# Mutating a minibinder against octanoyltransferase

The target was octanoyltransferase: MRVINLGRQDYLNIWDKMKTFTNTRDKNTKDELWIVEHNPVFTQGVSSKPEHILSNTDIPIVQTDRGGQVTYHGPGQVIIYCLFDLKRLGMGVKRIIEIIENSIIDLLRTYTIKAHLKSGAPGVYIDNAKIAALGLRIKQSRIYHGLSLNIDMDLSPFIQINPCGYQNLKVTQLCDLTDSRDTLNIIAKKLSQILINYVSRNRH

The starting minibinder was: MSDENYTVENFKDFLKVIELSDELIDKVLKYAKENDVESIKKILIAEIGPVFIDQTLDYVEELRKQQ

Predicted starting complex, target first:
């Protein structure tokens, strides 16, 4: 499995690259993890509704093909895109979701942070606040998109979205929960290694 | 939005990837022919949650258009 740190990327460009990689990969193409950050963007998954964006905004809004509802990406959020061939791994998507979620929980545990999952709501939570989101797209037993983990970002744009229509989304981030001085790149490297270890041990 | 190849074979493969049993795949295919979207949603919510409902229903709609 290859890990590629691409740095700050435009959302539309990297989304096009993910689709191209997924459409053109073959039996000899290794699975990949792409580590990125994005400039401020709201992304709408296939389950999203227009009313879930609560106000007019200067932040661009992009309709995507990933699963889920609306979310926000911006500087200080680690994103890891998972470009896997599930048939070759011998895994279903439910197992990959569990691996991603458990990898984030294990990472947070290294910072002495106790996180949990919520039934029916993919993502990682601390109390009632979301720290990580997941969204995937399946094409012919291949996946793309992945996870986001909030590290040291401006959380205020999250106030402008509400997937449920009746409650504000509560969010948090790593820098508000620990005194660690680890950089985004260090955290992303730790998380990618935990992911690789889980995938290696859970192959068919 | 995508260049998905919407075939019955690809739908079965998708349903296997989201970890439905062969029995439940057969039920989903039957409900898809009947356009019984609510029964499909109930199966998906019970087995894997709501995350892949929309992608499942894309297959149902596109296969129906091919009839």
């Amino acid at each position: 499995m290859r890990v590629i740190n691409l740095g700050r990327q435009d959302y539309l460009n990297i989304w096009d690259k993910m689709k191209t990689f997924t459409n053109t990969r073959d039996k000899n193409t290794k699975d990949e993890l792409w580590i990125v950050e994005h400039n401020p963007v709201f992304t709408q998954g296939v389950s999203s509704k227009p009313e879930h964006i609560l106000s007019n905004t200067d932040i661009p809004i992009v309709q995507t093909d990933r699963g889920g509802q609306v979310t926000y990406h911006g500087p200080g959020q680690v994103i890891i895109y998972c470009l896997f061939d599930l048939k070759r791994l011998g895994m279903g998507v439910k197992r990959i979701i569990e691996i991603i979620e458990n990898s984030i929980i294990d990472l947070l545990r290294t910072y002495t942070i106790k996180a949990h999952l919520k039934s029916g709501a993919p993502g990682v939570y601390i109390d009632n606040a979301k720290i990580a989101a997941l969204g995937l797209r399946i094409k012919q037993s291949r996946i793309y998109h992945g996870l986001s983990l909030n590290i040291d970002m401006d959380l205020s744009p999250f106030i402008q979205i509400n997937p449920c229509g009746y409650q504000n989304l509560k969010v948090t981030q790593l820098c508000d929960l620990t005194d660690s001085r680890d950089t985004l790149n260090i955290i992303a490297k730790k998380l990618s290694q935990i992911l690789i270890n889980y995938v290696s041990r859970n192959r068919h | 939005m995508s260049d998905e190849n919407y075939t019955v074979e690809n739908f079965k493969d998708f349903l296997k990837v989201i970890e439905l049993s062969d029995e439940l795949i057969d039920k989903v295919l039957k409900y898809a022919k009947e356009n019984d979207v609510e029964s499909i949603k109930k199966i998906l919510i019970a087995e894997i949650g709501p995350v892949f409902i929309d992608q499942t229903l894309d297959y149902v709609e596109e296969l129906r258009k091919q009839q």

All structures and binding outcomes here were computed, and none was measured.

## The binder's N-terminus and first helix

The first mutant, N10->D, altered helix 1. The starting design could not be placed reliably on the target, so N10 had no known partners. The mutation likely made the binder neither tighter nor looser, and the starting design remained the current lead. The mutant's placement was uncertain too.

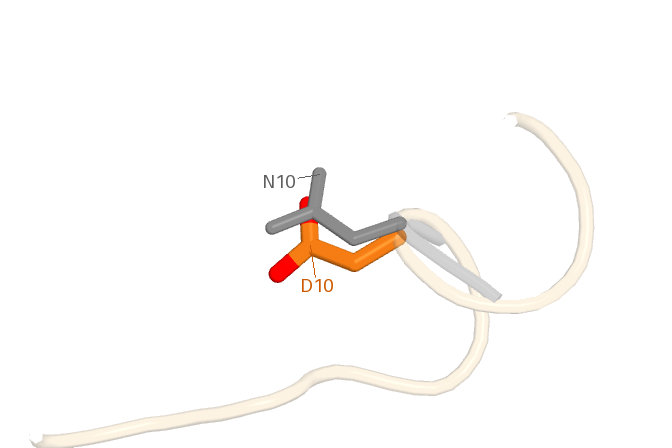
N10->D is shown with the old side chain gray and the new one orange; target residues, blue in these close-ups, are too distant to appear. Dashes in these pictures mark polar contacts in a single prediction; only those that persist from model to model count as bonds in the text.

F14->W enlarged an aromatic residue in the same helix, again with no known contacts. One would expect this mutant to bind more weakly than the current lead, and it was dropped. Without a dependable model of the complex, the cause stayed unclear.

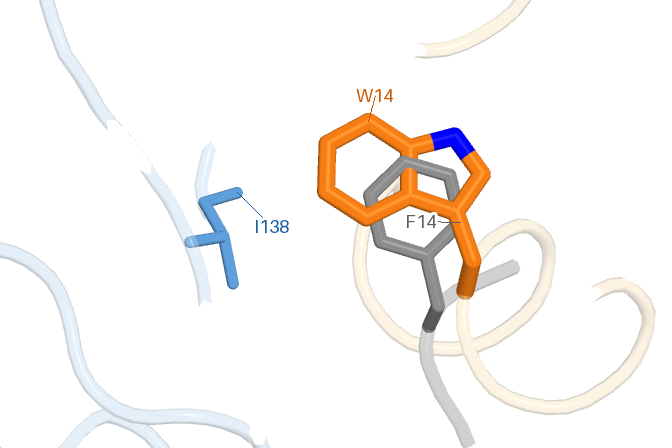
F14->W is shown beside target I138.

S2->E put a negative charge in the N-terminal loop, where the serine's partners were also unknown. The predicted verdict for binding was no change. The binder still found no definite position, and serine stayed.

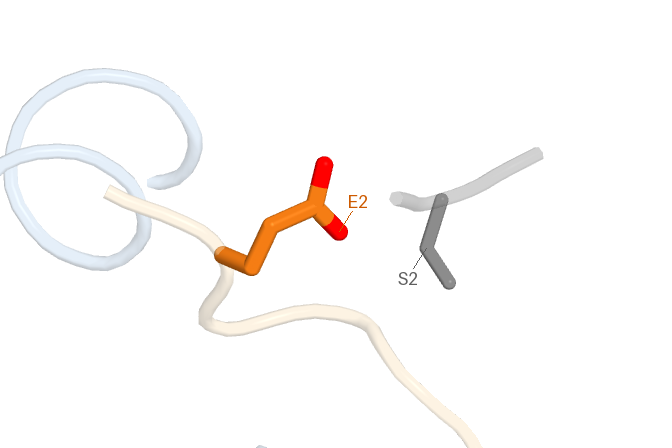
S2->E is shown with no target residue near enough to draw.

## Helix 4 and the loop before it

Q55->R replaced a neutral amide in helix 4, as yet without assignable contacts, with a longer, positive side chain. In the prediction, this left the binder about as potent at binding as the current lead. Its docking remained unresolved, and the mutation was not kept.

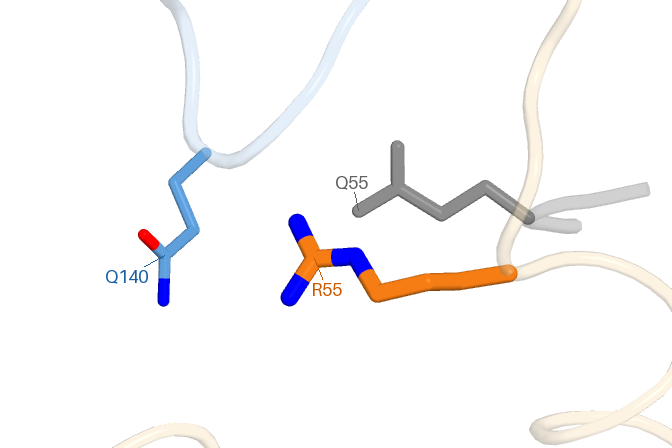
Q55->R is shown with target Q140.

D54->E lengthened the neighboring acidic side chain, whose contacts were likewise unknown, by one methylene. This likely made a slightly tighter binder, and the mutant became the current lead. The complex could now be modelled with some confidence, although E54 itself held no consistent contact with the target. Glutamate suits helices better than aspartate does, so the benefit may have been indirect.

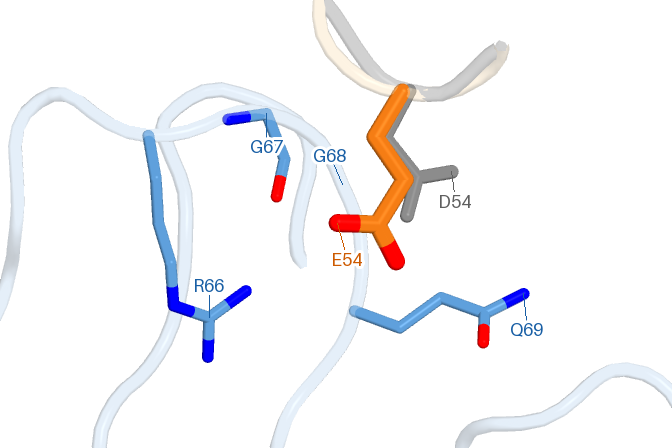
D54->E is shown with target R66, G67, G68 and Q69.

Q55->N shortened a side chain that, in the new lead, rested against target R137 and hydrogen-bonded to the backbone of target I138. Weaker binding would be expected of this mutant, and it was set aside. It no longer had a reliable placement. Asparagine offers the same amide but may have been too short to reach that backbone. The longer arginine had been neutral, though in a design with no clear docking to lose.

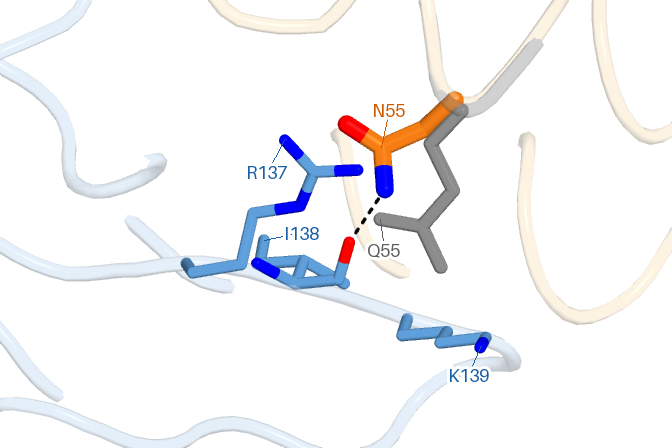
Q55->N is shown with target R137, I138 and K139.

F52->W enlarged a loop residue nestled against the target's hydrophobic V93, I97 and I138. The computed verdict was no change in binding, so phenylalanine stayed. Tryptophan kept target V93 and I138 but lost I97, and the binder shifted. The backbones of binder D3 and N5 gained hydrogen bonds to target K139 and Q140, respectively, while binder M1 and I48 lost packing. These gains and losses may have cancelled.

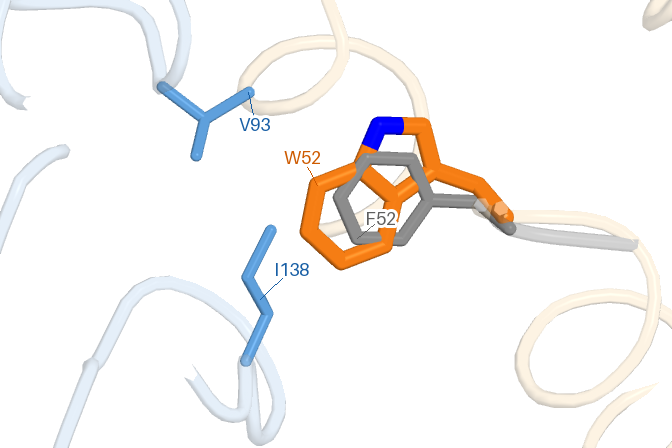
F52->W is shown with target V93 and I138.

## The edges of the interface

M1->W changed the binder's first residue, which lay against target N23 and K139. The mutation may have left the binder equally potent at binding, and it was not carried forward. Tryptophan kept both partners and added target K19 and Y144, while binder D13 gained a salt bridge to target K87. However, binder I48 and F52 lost contact with target K94 and I97, respectively, perhaps offsetting those additions.

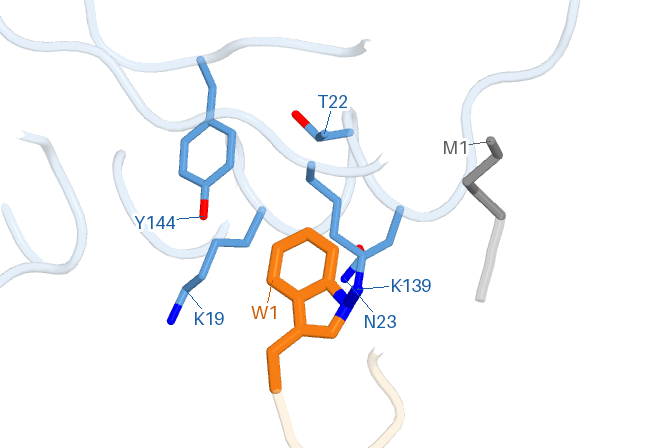
M1->W is shown with target K19, T22, N23, K139 and Y144.

P50->M replaced a loop proline that only grazed target G120. It likely made the binder looser than the current lead, and proline was retained. The mutant could not be docked with confidence. Because proline restricts backbone rotation, a plausible inference is that it shaped the loop carrying binder V51 and F52, a role its light contact would not reveal.

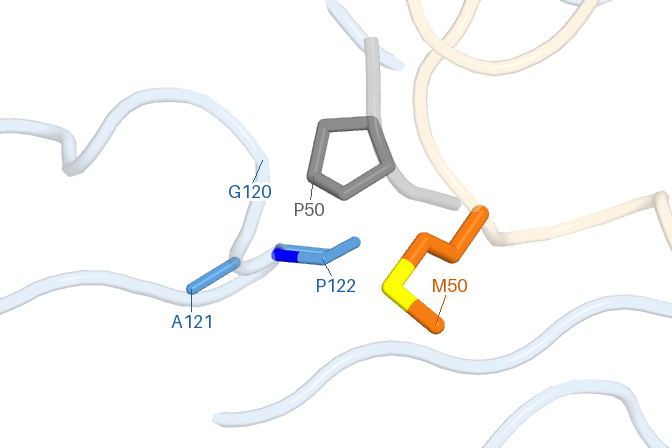
P50->M is shown with target G120, A121 and P122.

S2->W placed a bulky ring where serine just brushed target K139. One would expect this mutant to bind about as tightly as the current lead, which stayed in place. Its position on the target was uncertain, so no new contacts could be assigned. Neither charge nor bulk had helped at this position.

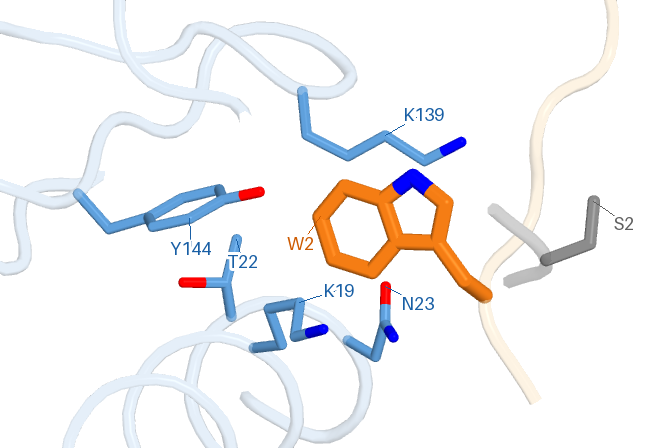
S2->W is shown with target K19, T22, N23, K139 and Y144.

E47->Y exchanged a helix 3 glutamate, in marginal contact with target K94, for an aromatic residue. The modelled verdict for binding was no change, and glutamate remained. The mutant lacked a trustworthy docked structure, leaving no contacts to explain the result.

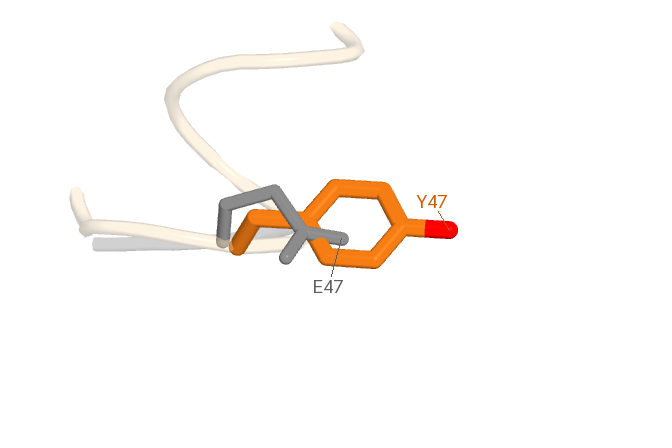
E47->Y is shown with no target residue close enough to appear.

## Helices 1 and 4 against the target's loops

V17->D introduced a carboxylate in helix 1, where valine sat against target I138 and S141. The mutation was predicted to render the binder far more potent at binding, and this mutant became the current lead. Aspartate preserved both packing contacts and added hydrogen bonds to the backbone and side chain of target S141. Elsewhere, binder F52 gained contact with target R137, and binder M1 left target N23. The new hydrogen bonds probably explained the gain: a short carboxylate can accept them from a backbone amide and a serine hydroxyl, which valine's side chain cannot do.

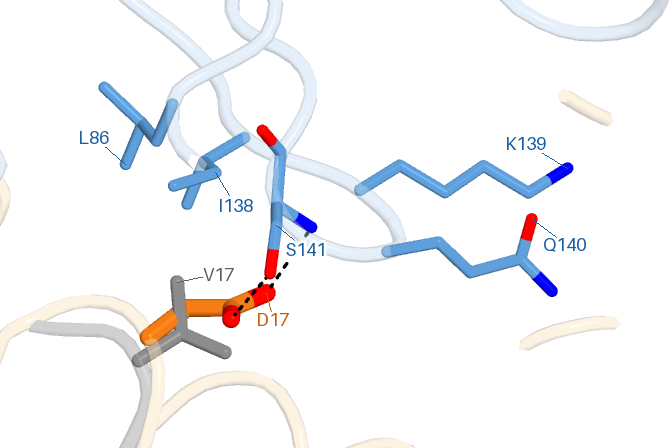
V17->D is shown with target L86, I138, K139, Q140 and S141.

D58->K reversed the charge of a helix 4 residue that formed a salt bridge with target R137 and a hydrogen bond to the backbone of target G67. It likely made the binder slightly tighter, and it joined the current lead. Lysine gave up both interactions and lay against target V46, while binder E54 gained a hydrogen bond to the backbone of target G68. Binder E19 lost packing with target V93 and K94, as did binder F52 with target R137. Lysine's long aliphatic stem may have seated helix 4 a little better, though such mixed changes did not establish a cause.

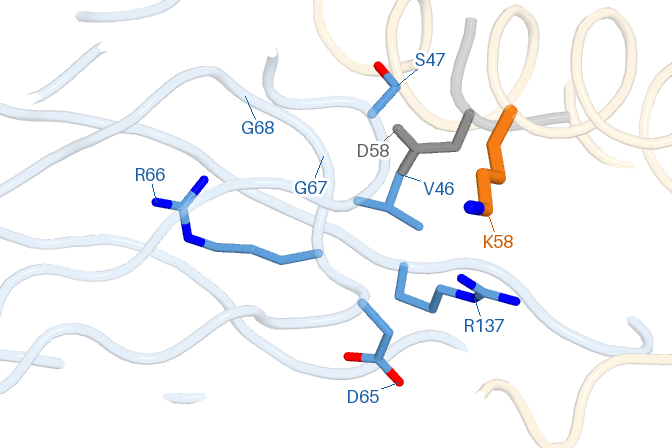
D58->K is shown with nearby target residues, including V46, G67, G68 and R137.

E54->S shortened a residue that now touched target S47 and G68 and hydrogen-bonded to both. One would expect the mutant to bind just as tightly as the current lead, and glutamate was kept. Serine held on to target G68 but lost S47. Binder M1 gained backbone hydrogen bonds to target N23 and K139. Meanwhile, binder E4 lost its salt bridge to target R137, binder F14 its packing with target I138, and binder D17 its bond to the target S141 backbone. Since serine did as well as glutamate, the earlier gain here may have owed more to removing aspartate than to adding length.

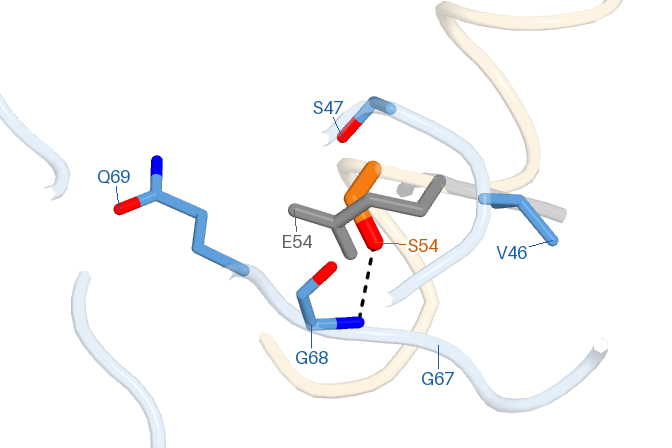
E54->S is shown with target V46, S47, G67, G68 and Q69.

## The loop before helix 1

Y6->M replaced a loop tyrosine that made only glancing contact with target V46 and R137. The predicted verdict was no change in binding, and the current lead stood. Methionine found no lasting partner. Binder D3 gained a salt bridge to target K139 and binder F52 regained target R137, while binder E4 lost its salt bridge to that arginine, possibly an even trade.

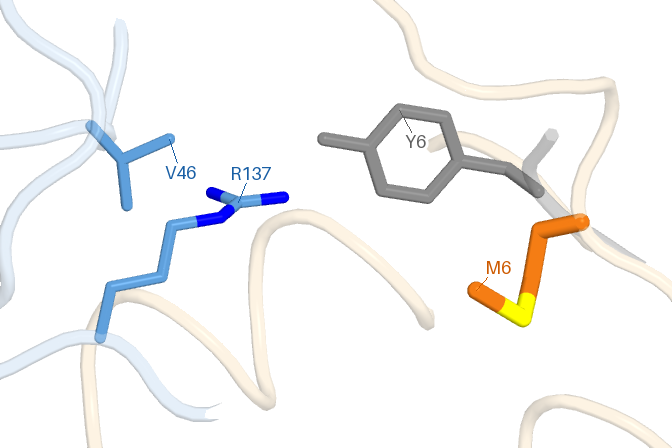
Y6->M is shown with target V46 and R137.

## The whole interface

The best design overall carried V17->D + D54->E + D58->K: MSDENYTVENFKDFLKDIELSDELIDKVLKYAKENDVESIKKILIAEIGPVFIEQTLKYVEELRKQQ

It was predicted to bind far better than the starting design, although its modelled interface was only moderately certain.

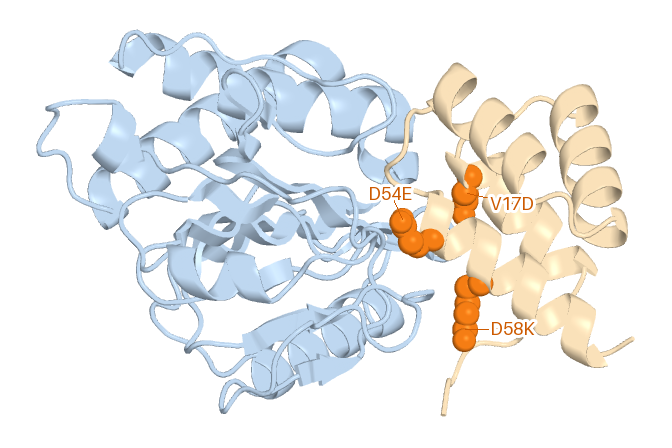
The final complex is shown with the target pale blue, the binder pale orange and the side chains changed by V17->D + D54->E + D58->K as orange spheres.

The predictions favored hydrophobic packing bordered by well-placed hydrogen bonds. Binder F14, I18, I48, V51 and F52 covered the target patch formed by V93, I97, L136 and I138. Beside it, the clearest preference was for aspartate over valine at binder position 17, within reach of target S141. Glutamine suited binder position 55, where it reached the target I138 backbone, and proline suited position 50, against target G120, A121 and P122. Smaller preferences in helix 4 were for lysine over aspartate at 58 and glutamate over aspartate at 54, where serine also served.

The predictions argued against shortening binder Q55, replacing P50 with methionine, or enlarging F14 to tryptophan, although that last result lacked a reliable structure. Larger aromatic residues at binder positions 1, 2, 47 and 52 brought no expected gain, and neither salt bridge to target R137 appeared essential. They favored keeping the hydrophobic face intact and pairing nearby polar side chains with the target's exposed backbone and its S141 hydroxyl.